The target is an mRNA interferase from Alphaproteobacteria, or possibly one domain of it.

Target sequence: MTIPADRPHEPGDLILVDLDPVLGTEQRGKRPVLIISTLEMNTLTRRIIICPVTRNRDPWPTKVFLPEGLGADGAVLADQVRSIDRRARILRSLGTVPDPILAEVRAKVAALIGLQFDSETEESSAP

Starting 64-residue minibinder: QLPSSFRELREDYMRKNGVKSEEEFMRPARQYQQDQEDENKSYDFNATIAEYERRKLERRAARQ

Predicted structure:
């Protein structure tokens, strides 16, 4: 179940994209990324929301490791979530990730932007 | 069950990796920031494309 390069991409798709131009310490170059935006966004707009994949497997709170055998190797960087133009940057499809991986990445992005589902403490009420 | 903040993600990481204090957390935090620059410096476009082409050929050979 491969999606051609000129079709809307589903959440959970791995794609090879050109991230340049970038600034500072932003990931650059042609890199695998995971699409996390909904199919509705991916089809109704020219933008998709992605998280890039690093080959560095050192543990970090915002990394989600990819299982073996996928079209990309390493870990998804939930803290480097980004909106990109899908027509200008996409180079190739690399397959898909298992649903639990997509869910974990989305959950980490949600936590990083302050969404709460089962909030218990309110110590985050700092001004 | 699902994390609701970076604090919860950090605490889970620290527990799983034996990091016992916020002071100890700062070393991997600095390393994470440095890793991005290191990866950018070592980026190899030709190797990346070659790996993709190799996987494509392996999938084709497995079918025929």
């Amino acid at each position: 179940m491969t999606i051609p390069a000129d079709r809307p991409h589903e959440p959970g798709d791995l794609i090879l994209v050109d991230l340049d131009p970038v600034l500072g310490t932003e990931q650059r170059g042609k890199r695998p990324v995971l699409i996390i935006s909904t199919l509705e966004m991916n089809t109704l707009t020219r933008r998709i929301i992605i998280c890039p994949v690093t080959r560095n497997r050192d543990p970090w709170p915002t990394k989600v490791f990819l299982p073996e055998g996928l079209g990309a190797d390493g870990a998804v960087l939930a803290d480097q979530v980004r909106s990109i133009d899908r027509r200008a940057r996409i180079l190739r499809s690399l397959g898909t990730v298992p649903d639990p991986i997509l869910a974990e990445v989305r959950a980490k992005v949600a936590a990083l932007i302050g969404l709460q589902f089962d909030s218990e403490t309110e110590e985050s009420s700092a001004p | 069950q699902l994390p609701s903040s970076f604090r919860e993600l950090r605490e889970d990481y620290m527990r799983k990796n034996g990091v016992k204090s916020e002071e100890e957390f700062m070393r991997p935090a600095r390393q994470y920031q440095q890793d991005q620059e290191d990866e950018n410096k070592s980026y190899d476009f030709n190797a990346t494309i070659a790996e993709y082409e190799r996987r494509k050929l392996e999938r084709r050979a497995a079918r025929q």

All structures here, and the effect of every replacement, come from computational predictions rather than measurements.

## Mutant 1: R10K

The starting design, our first parent, has no reliable placement on the target, so Arg10 in its first helix has no assignable partners. R10K likely leaves complex formation about the same. The swap keeps the positive charge, the placement remains uncertain, and the parent stays.

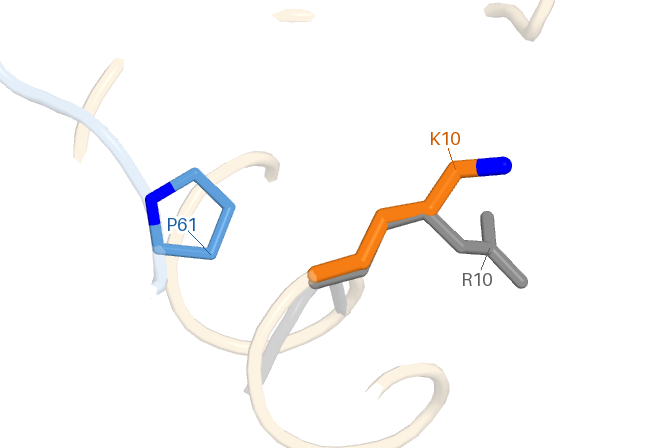
R10K near target Pro61, with the old side chain gray, the new one orange and the target blue. Only one of the repeated predictions is pictured each time, with dashes for its possible hydrogen bonds; the text follows the consensus of the predictions, so the two can differ.

## Mutant 2: S5E+N17Q+I49Q

Binder Ser5, Asn17 and Ile49 sit in a loop, helix 1 and helix 3 respectively, again without assignable partners. Carrying these replacements, the binder is predicted to interact more strongly than the parent, and it becomes the new parent.

A defined arrangement emerges: Glu5 grazes target Ala111, Gln17 rests against target Pro59, and Gln49 hydrogen-bonds to the backbone of target Gly71. Isoleucine's side chain cannot make that bond, though any of the replacements could account for the gain.

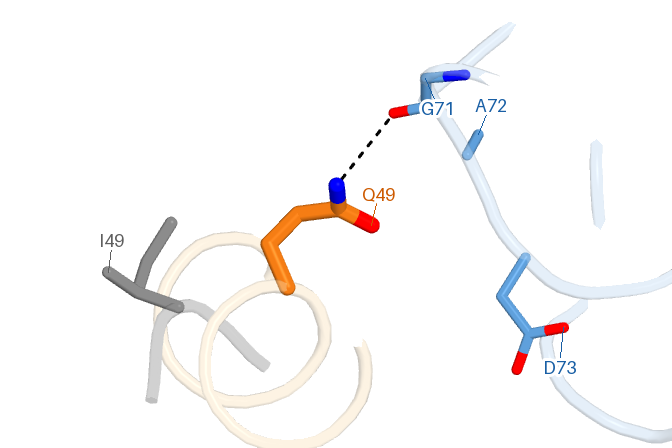
I49Q near target Gly71, Ala72 and Asp73, with the old binder overlaid on the new pose.

## Mutant 3: F6Y+L9A+F25L

In helix 1, Phe6 contacts target Pro61, Thr62 and Leu112, while Leu9 meets target Lys108 and Leu112. Phe25 in helix 2 lies against target Trp60 and Pro61. Consider the replacements together: they are predicted to hurt binding greatly, so the parent stays.

The mutant has no dependable placement. Adding a hydroxyl and shrinking two side chains plausibly spoils a close hydrophobic fit.

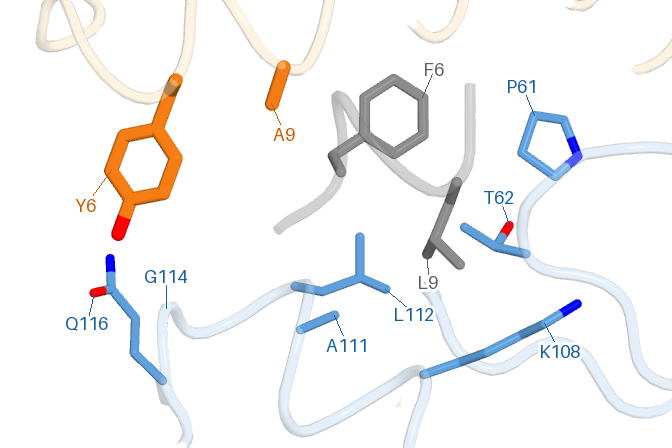
F6Y+L9A overlaid on the parent's pose, near target Pro61, Thr62, Lys108 and Leu112.

## Mutant 4: Q17S+D35F+F45M

Gln17 touches target Pro59, and Asp35 in helix 2 hydrogen-bonds to target Asn56 near the like-charged Asp58. Loop residue Phe45 nestles against target Leu16, Pro32 and Leu94. Judged against the parent, this mutant's predicted hold is far looser, and it is dropped.

Its contacts cannot be read reliably. Losing a hydrogen bond and an aromatic ring may outweigh any relief from charge repulsion.

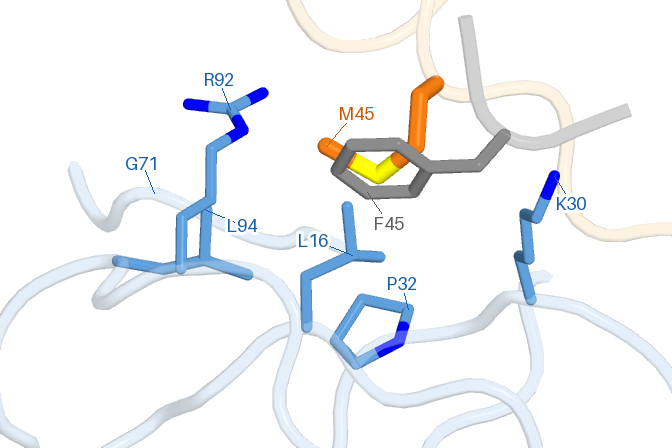
F45M near target Leu16, Pro32 and Leu94.

## Mutant 5: Y32L+E39Q+T48D

In helix 2, Tyr32 contacts target Trp60, Lys63 and Leu77 and hydrogen-bonds to Asp79, while Glu39 hydrogen-bonds to target Thr54 and the Arg55 backbone. Loop residue Thr48 brushes target Arg55. Y32L+E39Q+T48D likely disfavors complex formation severely, and the parent stands.

No trustworthy arrangement remains. The missing ring or the weaker hydrogen-bond acceptor at position 39 could be responsible, but the effects cannot be separated.

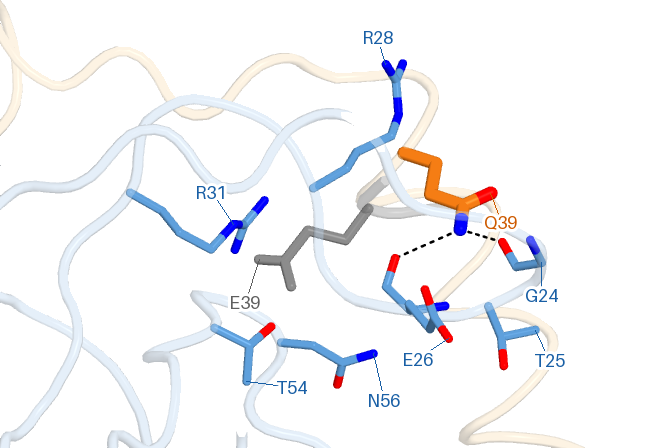
E39Q near target Arg31, Thr54 and Asn56.

## Mutant 6: Q17V+F25V+Q36N

Gln17 and Phe25 cover the target's Pro59–Trp60–Pro61 stretch, and Gln36 in helix 2 skims target Gln27, Leu77 and Gln80. With these replacements, the binder's modelled interaction is much weaker than the parent's, so none is kept.

The model cannot settle on a placement. All three side chains become shorter, and beta-branched valine suits helices poorly, so both packing and folding may suffer.

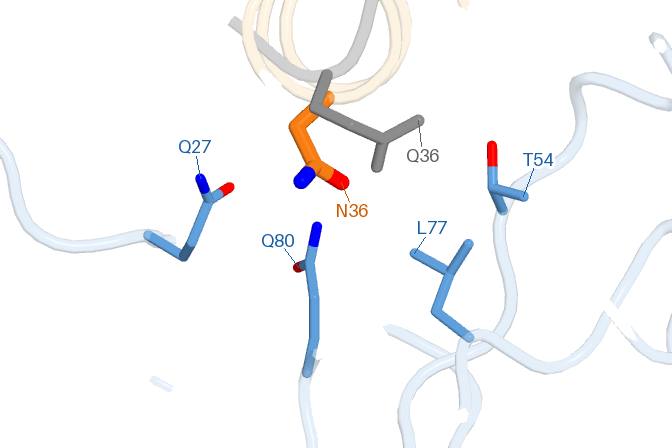
Q36N overlaid on the parent's pose, near target Gln27, Thr54, Leu77 and Gln80.

## Mutant 7: Q36M

Let's take Gln36 alone, with its light contacts to target Gln27, Leu77 and Gln80. Q36M makes little difference to predicted binding, and the parent stays.

Met36 settles against target Thr54 and Leu77, and binder Glu37 gains contact with target Thr25. These added contacts do not explain the flat result: more touching need not mean a better design.

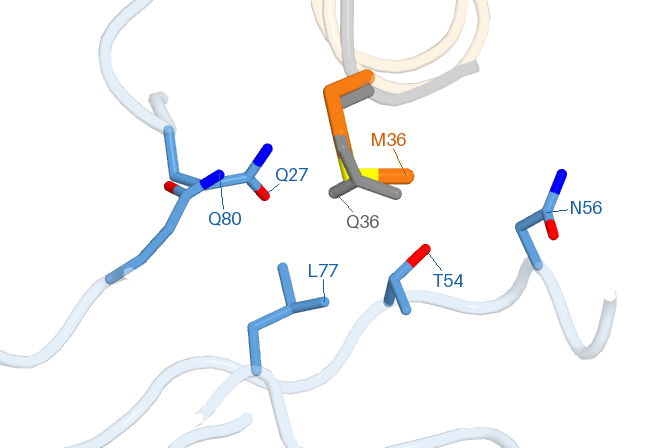
Q36M near target Gln27, Thr54, Leu77 and Gln80.

## Mutant 8: A29N

Ala29 in helix 2 sits against target Trp60. Compared with the parent, A29N is expected to hold the target more loosely, and it is set aside.

This replacement alone makes the placement uncertain. A polar amide probably suits the tryptophan ring less well than a methyl group does, and asparagine is also a poorer helix former.

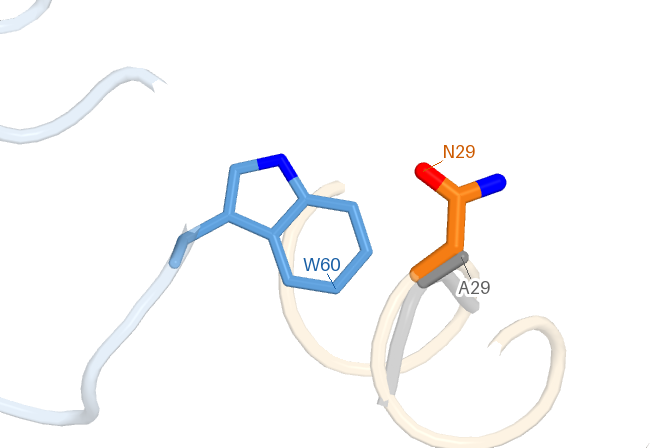
A29N beside target Trp60.

## Mutant 9: L9Q

Leu9 leans on target Lys108 and Leu112. L9Q likely disfavors complex formation, so leucine stays.

Again the binder has no well-defined position. Lysine's long stem is nonpolar despite its charged tip, so together with Leu112 it probably offers a greasy surface ill suited to glutamine.

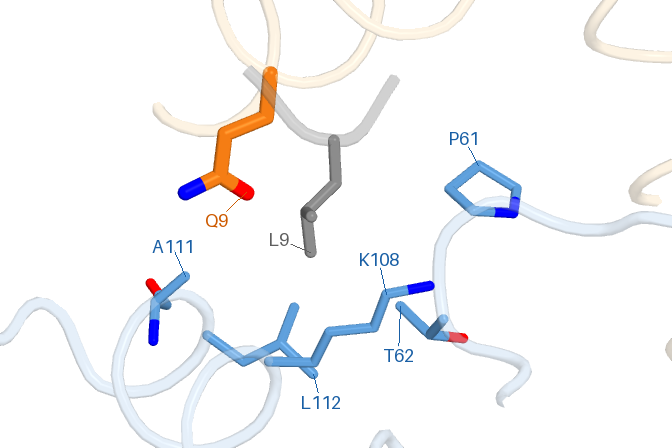
L9Q overlaid on the parent's pose, near target Lys108, Ala111 and Leu112.

## Mutant 10: A47M

Ala47, in the loop before helix 3, has no consistent target contact. Carrying A47M, the binder forms a far stronger predicted interaction and becomes the parent.

Met47, Asp44 and Phe45 now make backbone hydrogen bonds with target Arg55, and Gln49 bonds to that arginine's backbone. Binder Tyr52 gives up contacts with target Leu70, Ala72 and Asp73. Because the new bonds involve backbone atoms, methionine may act indirectly, favoring a loop shape that fits around Arg55.

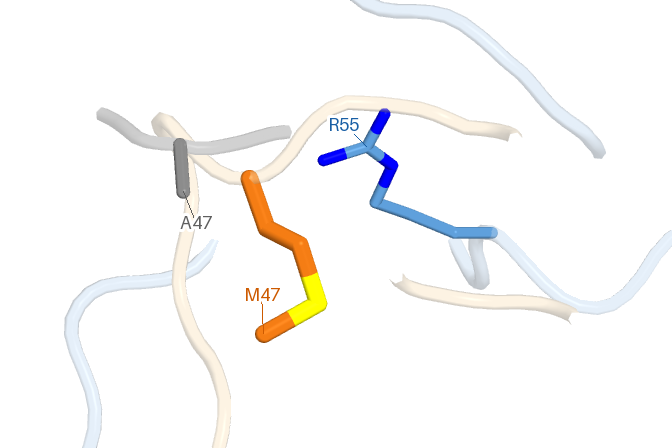
A47M beside target Arg55.

## Mutant 11: E5V+A29L+Y43D

Glu5 grazes target Ala111, Ala29 meets target Trp60, and loop residue Tyr43 lies against target Arg31, Pro32 and Arg55. Taken together, the replacements hurt predicted binding and are discarded.

Val5 reaches target Gln116 and Leu29 still meets Trp60, but Asp43 only brushes target Lys30. Binder Glu39 loses some contacts, and binder Asn40 loses its hydrogen bond to Arg31. Removing the ring may loosen this region, even though the new negative charge looks suited to nearby arginines.

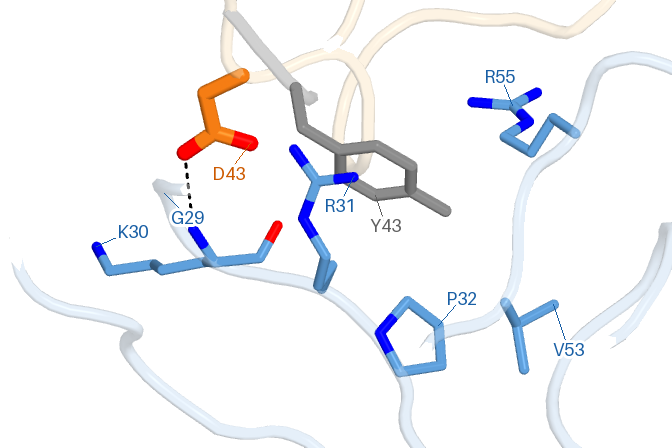
Y43D near target Lys30, Arg31, Pro32 and Arg55.

## Mutant 12: L2R+Y52F+K56M

Leu2, near the binder's N terminus, has no steady partner. In helix 3, Tyr52 contacts target Arg55 and Asn56, and Lys56 forms a salt bridge with target Asp58. Relative to the parent, the mutant's computed grip is much looser, and the parent is retained.

No reliable arrangement survives. Losing the salt bridge is a plausible cause, especially with acidic binder residues close to Asp58, but the other replacements may contribute.

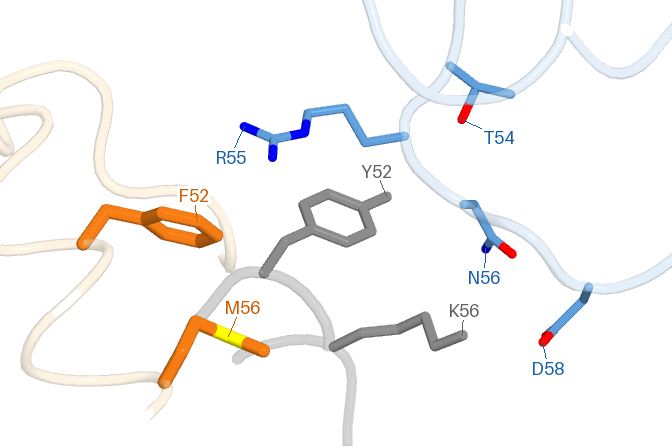
Y52F+K56M overlaid on the parent's pose, near target Arg55, Asn56 and Asp58.

## Mutant 13: S4N+E39D+F45A

Loop residue Ser4 skims target Ala111, Glu39 bonds to target Thr54 and Arg55, and Phe45 covers target Leu16, Pro32 and Leu94. S4N+E39D+F45A likely disfavors complex formation and is not carried forward.

Asn4 makes only glancing contacts, while binder Leu2 gains target Phe117. Asp39 keeps a bond to Thr54 and adds a backbone bond with target Arg31, which binder Asn40 releases. Ala45 merely grazes Arg55, so the vacated hydrophobic patch may explain the decline.

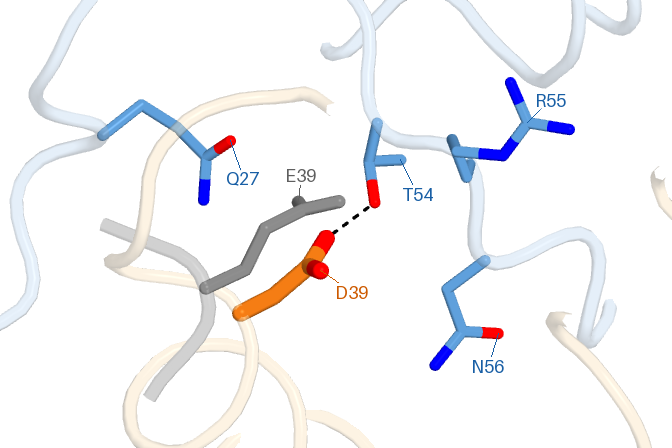
E39D near target Thr54, Arg55 and Asn56.

## Mutant 14: E5S+Y32H+N40D

Glu5 brushes target Ala111, and Tyr32 contacts target Trp60, Lys63, Leu77 and Asp79. Asn40 in helix 2 hydrogen-bonds to target Arg31. With these replacements, the binder's predicted interaction is stronger than the parent's, making this the new parent.

Ser5 still just brushes Ala111. His32 both rests on Trp60 and hydrogen-bonds to it, Asp40 forms a salt bridge with Arg31, and binder Lys56 gains a hydrogen bond to target Asn56. Better polar pairing may drive the gain, though no replacement is tested alone.

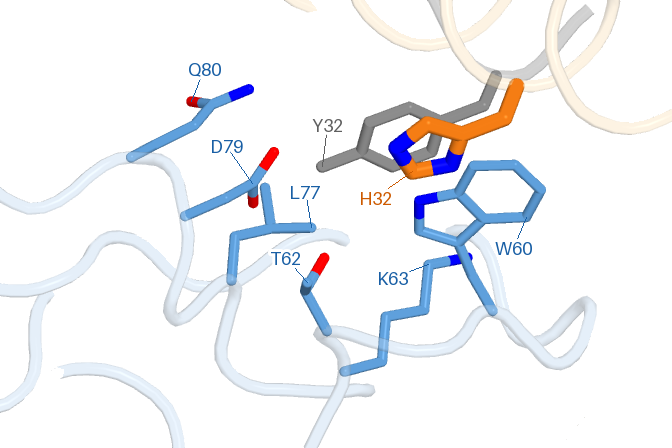
Y32H near target Trp60, Lys63, Leu77 and Asp79.

## Mutant 15: Y13H+F25K+P28S

Tyr13 in helix 1 spans target Pro59, Trp60 and Pro61. In helix 2, Phe25 contacts the latter two and Pro28 grazes Trp60. Consider this combination: it is expected to hurt binding badly, and the parent stays.

His13 and Ser28 keep their predecessors' partners, but Lys25 has no steady contact. Binder Leu9, Arg10 and Gln36 gain contacts, while Pro3 and Glu39 lose some. Trading the Phe25 ring for a charge is a likely culprit, though it is not isolated.

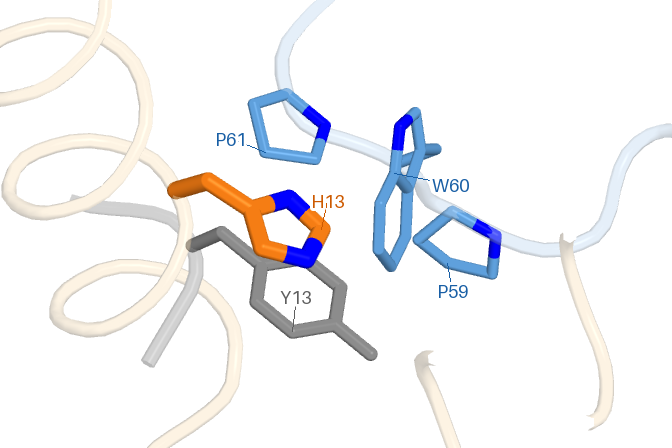
Y13H near target Pro59, Trp60 and Pro61.

## Mutant 16: F45Y

Phe45 lies against target Leu16, Pro32 and Leu94 and makes a backbone hydrogen bond with target Arg55. Judged against the parent, the predicted hold of F45Y is neither firmer nor looser, so the parent stays.

Tyr45 preserves those contacts and adds a hydrogen bond to the backbone of target Gly71. The ring seems to be what matters, with the new bond perhaps only repaying the cost of stripping water from the hydroxyl.

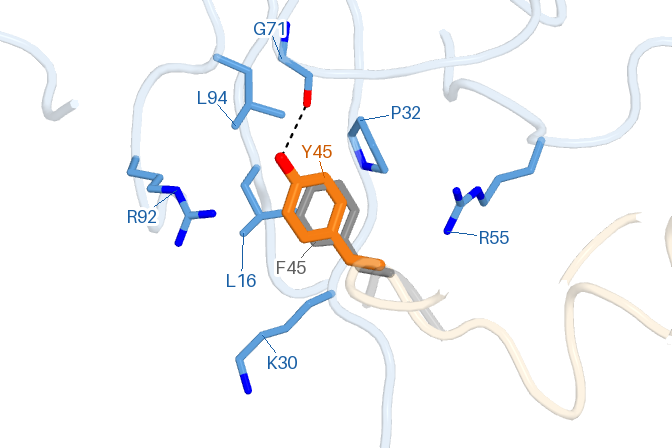
F45Y near target Leu16, Pro32, Arg55, Gly71 and Leu94.

## What the predictions favor

The best design is mutant 14, with far better predicted binding than the start. It carries N17Q+Y32H+N40D+A47M+I49Q, position 5 having returned to serine.

Final sequence: QLPSSFRELREDYMRKQGVKSEEEFMRPARQHQQDQEDEDKSYDFNMTQAEYERRKLERRAARQ

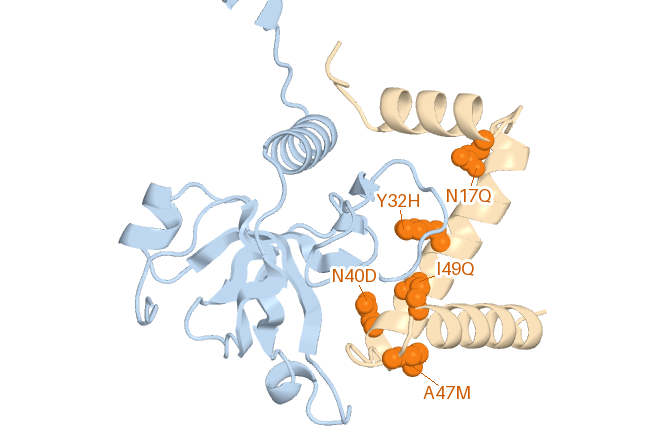
The final complex, with the target pale blue, the binder pale orange and side chains that differ from the start as orange spheres.

The predictions favor nonpolar cover for the target's Pro59–Trp60–Pro61 loop and nearby Leu112, supplied by binder Phe6, Leu9, Tyr13, Phe25 and Ala29, with His32 adding a hydrogen bond. Around target Pro32, they favor aromatic rings at binder positions 43 and 45, where position 45 accepts phenylalanine or tyrosine.

The clearest single gain comes from methionine at binder position 47, with its loop hydrogen-bonded to target Arg55. The favored design also matches polar partners: binder Glu39 with target Thr54, binder Asp40 with target Arg31, and binder Lys56 and Arg60 with target Asp58.

Single replacements argue against polar amides at binder positions 9 and 29. Less directly, combined replacements argue against removing the rings at 25, 43 and 45 or the positive charge at 56.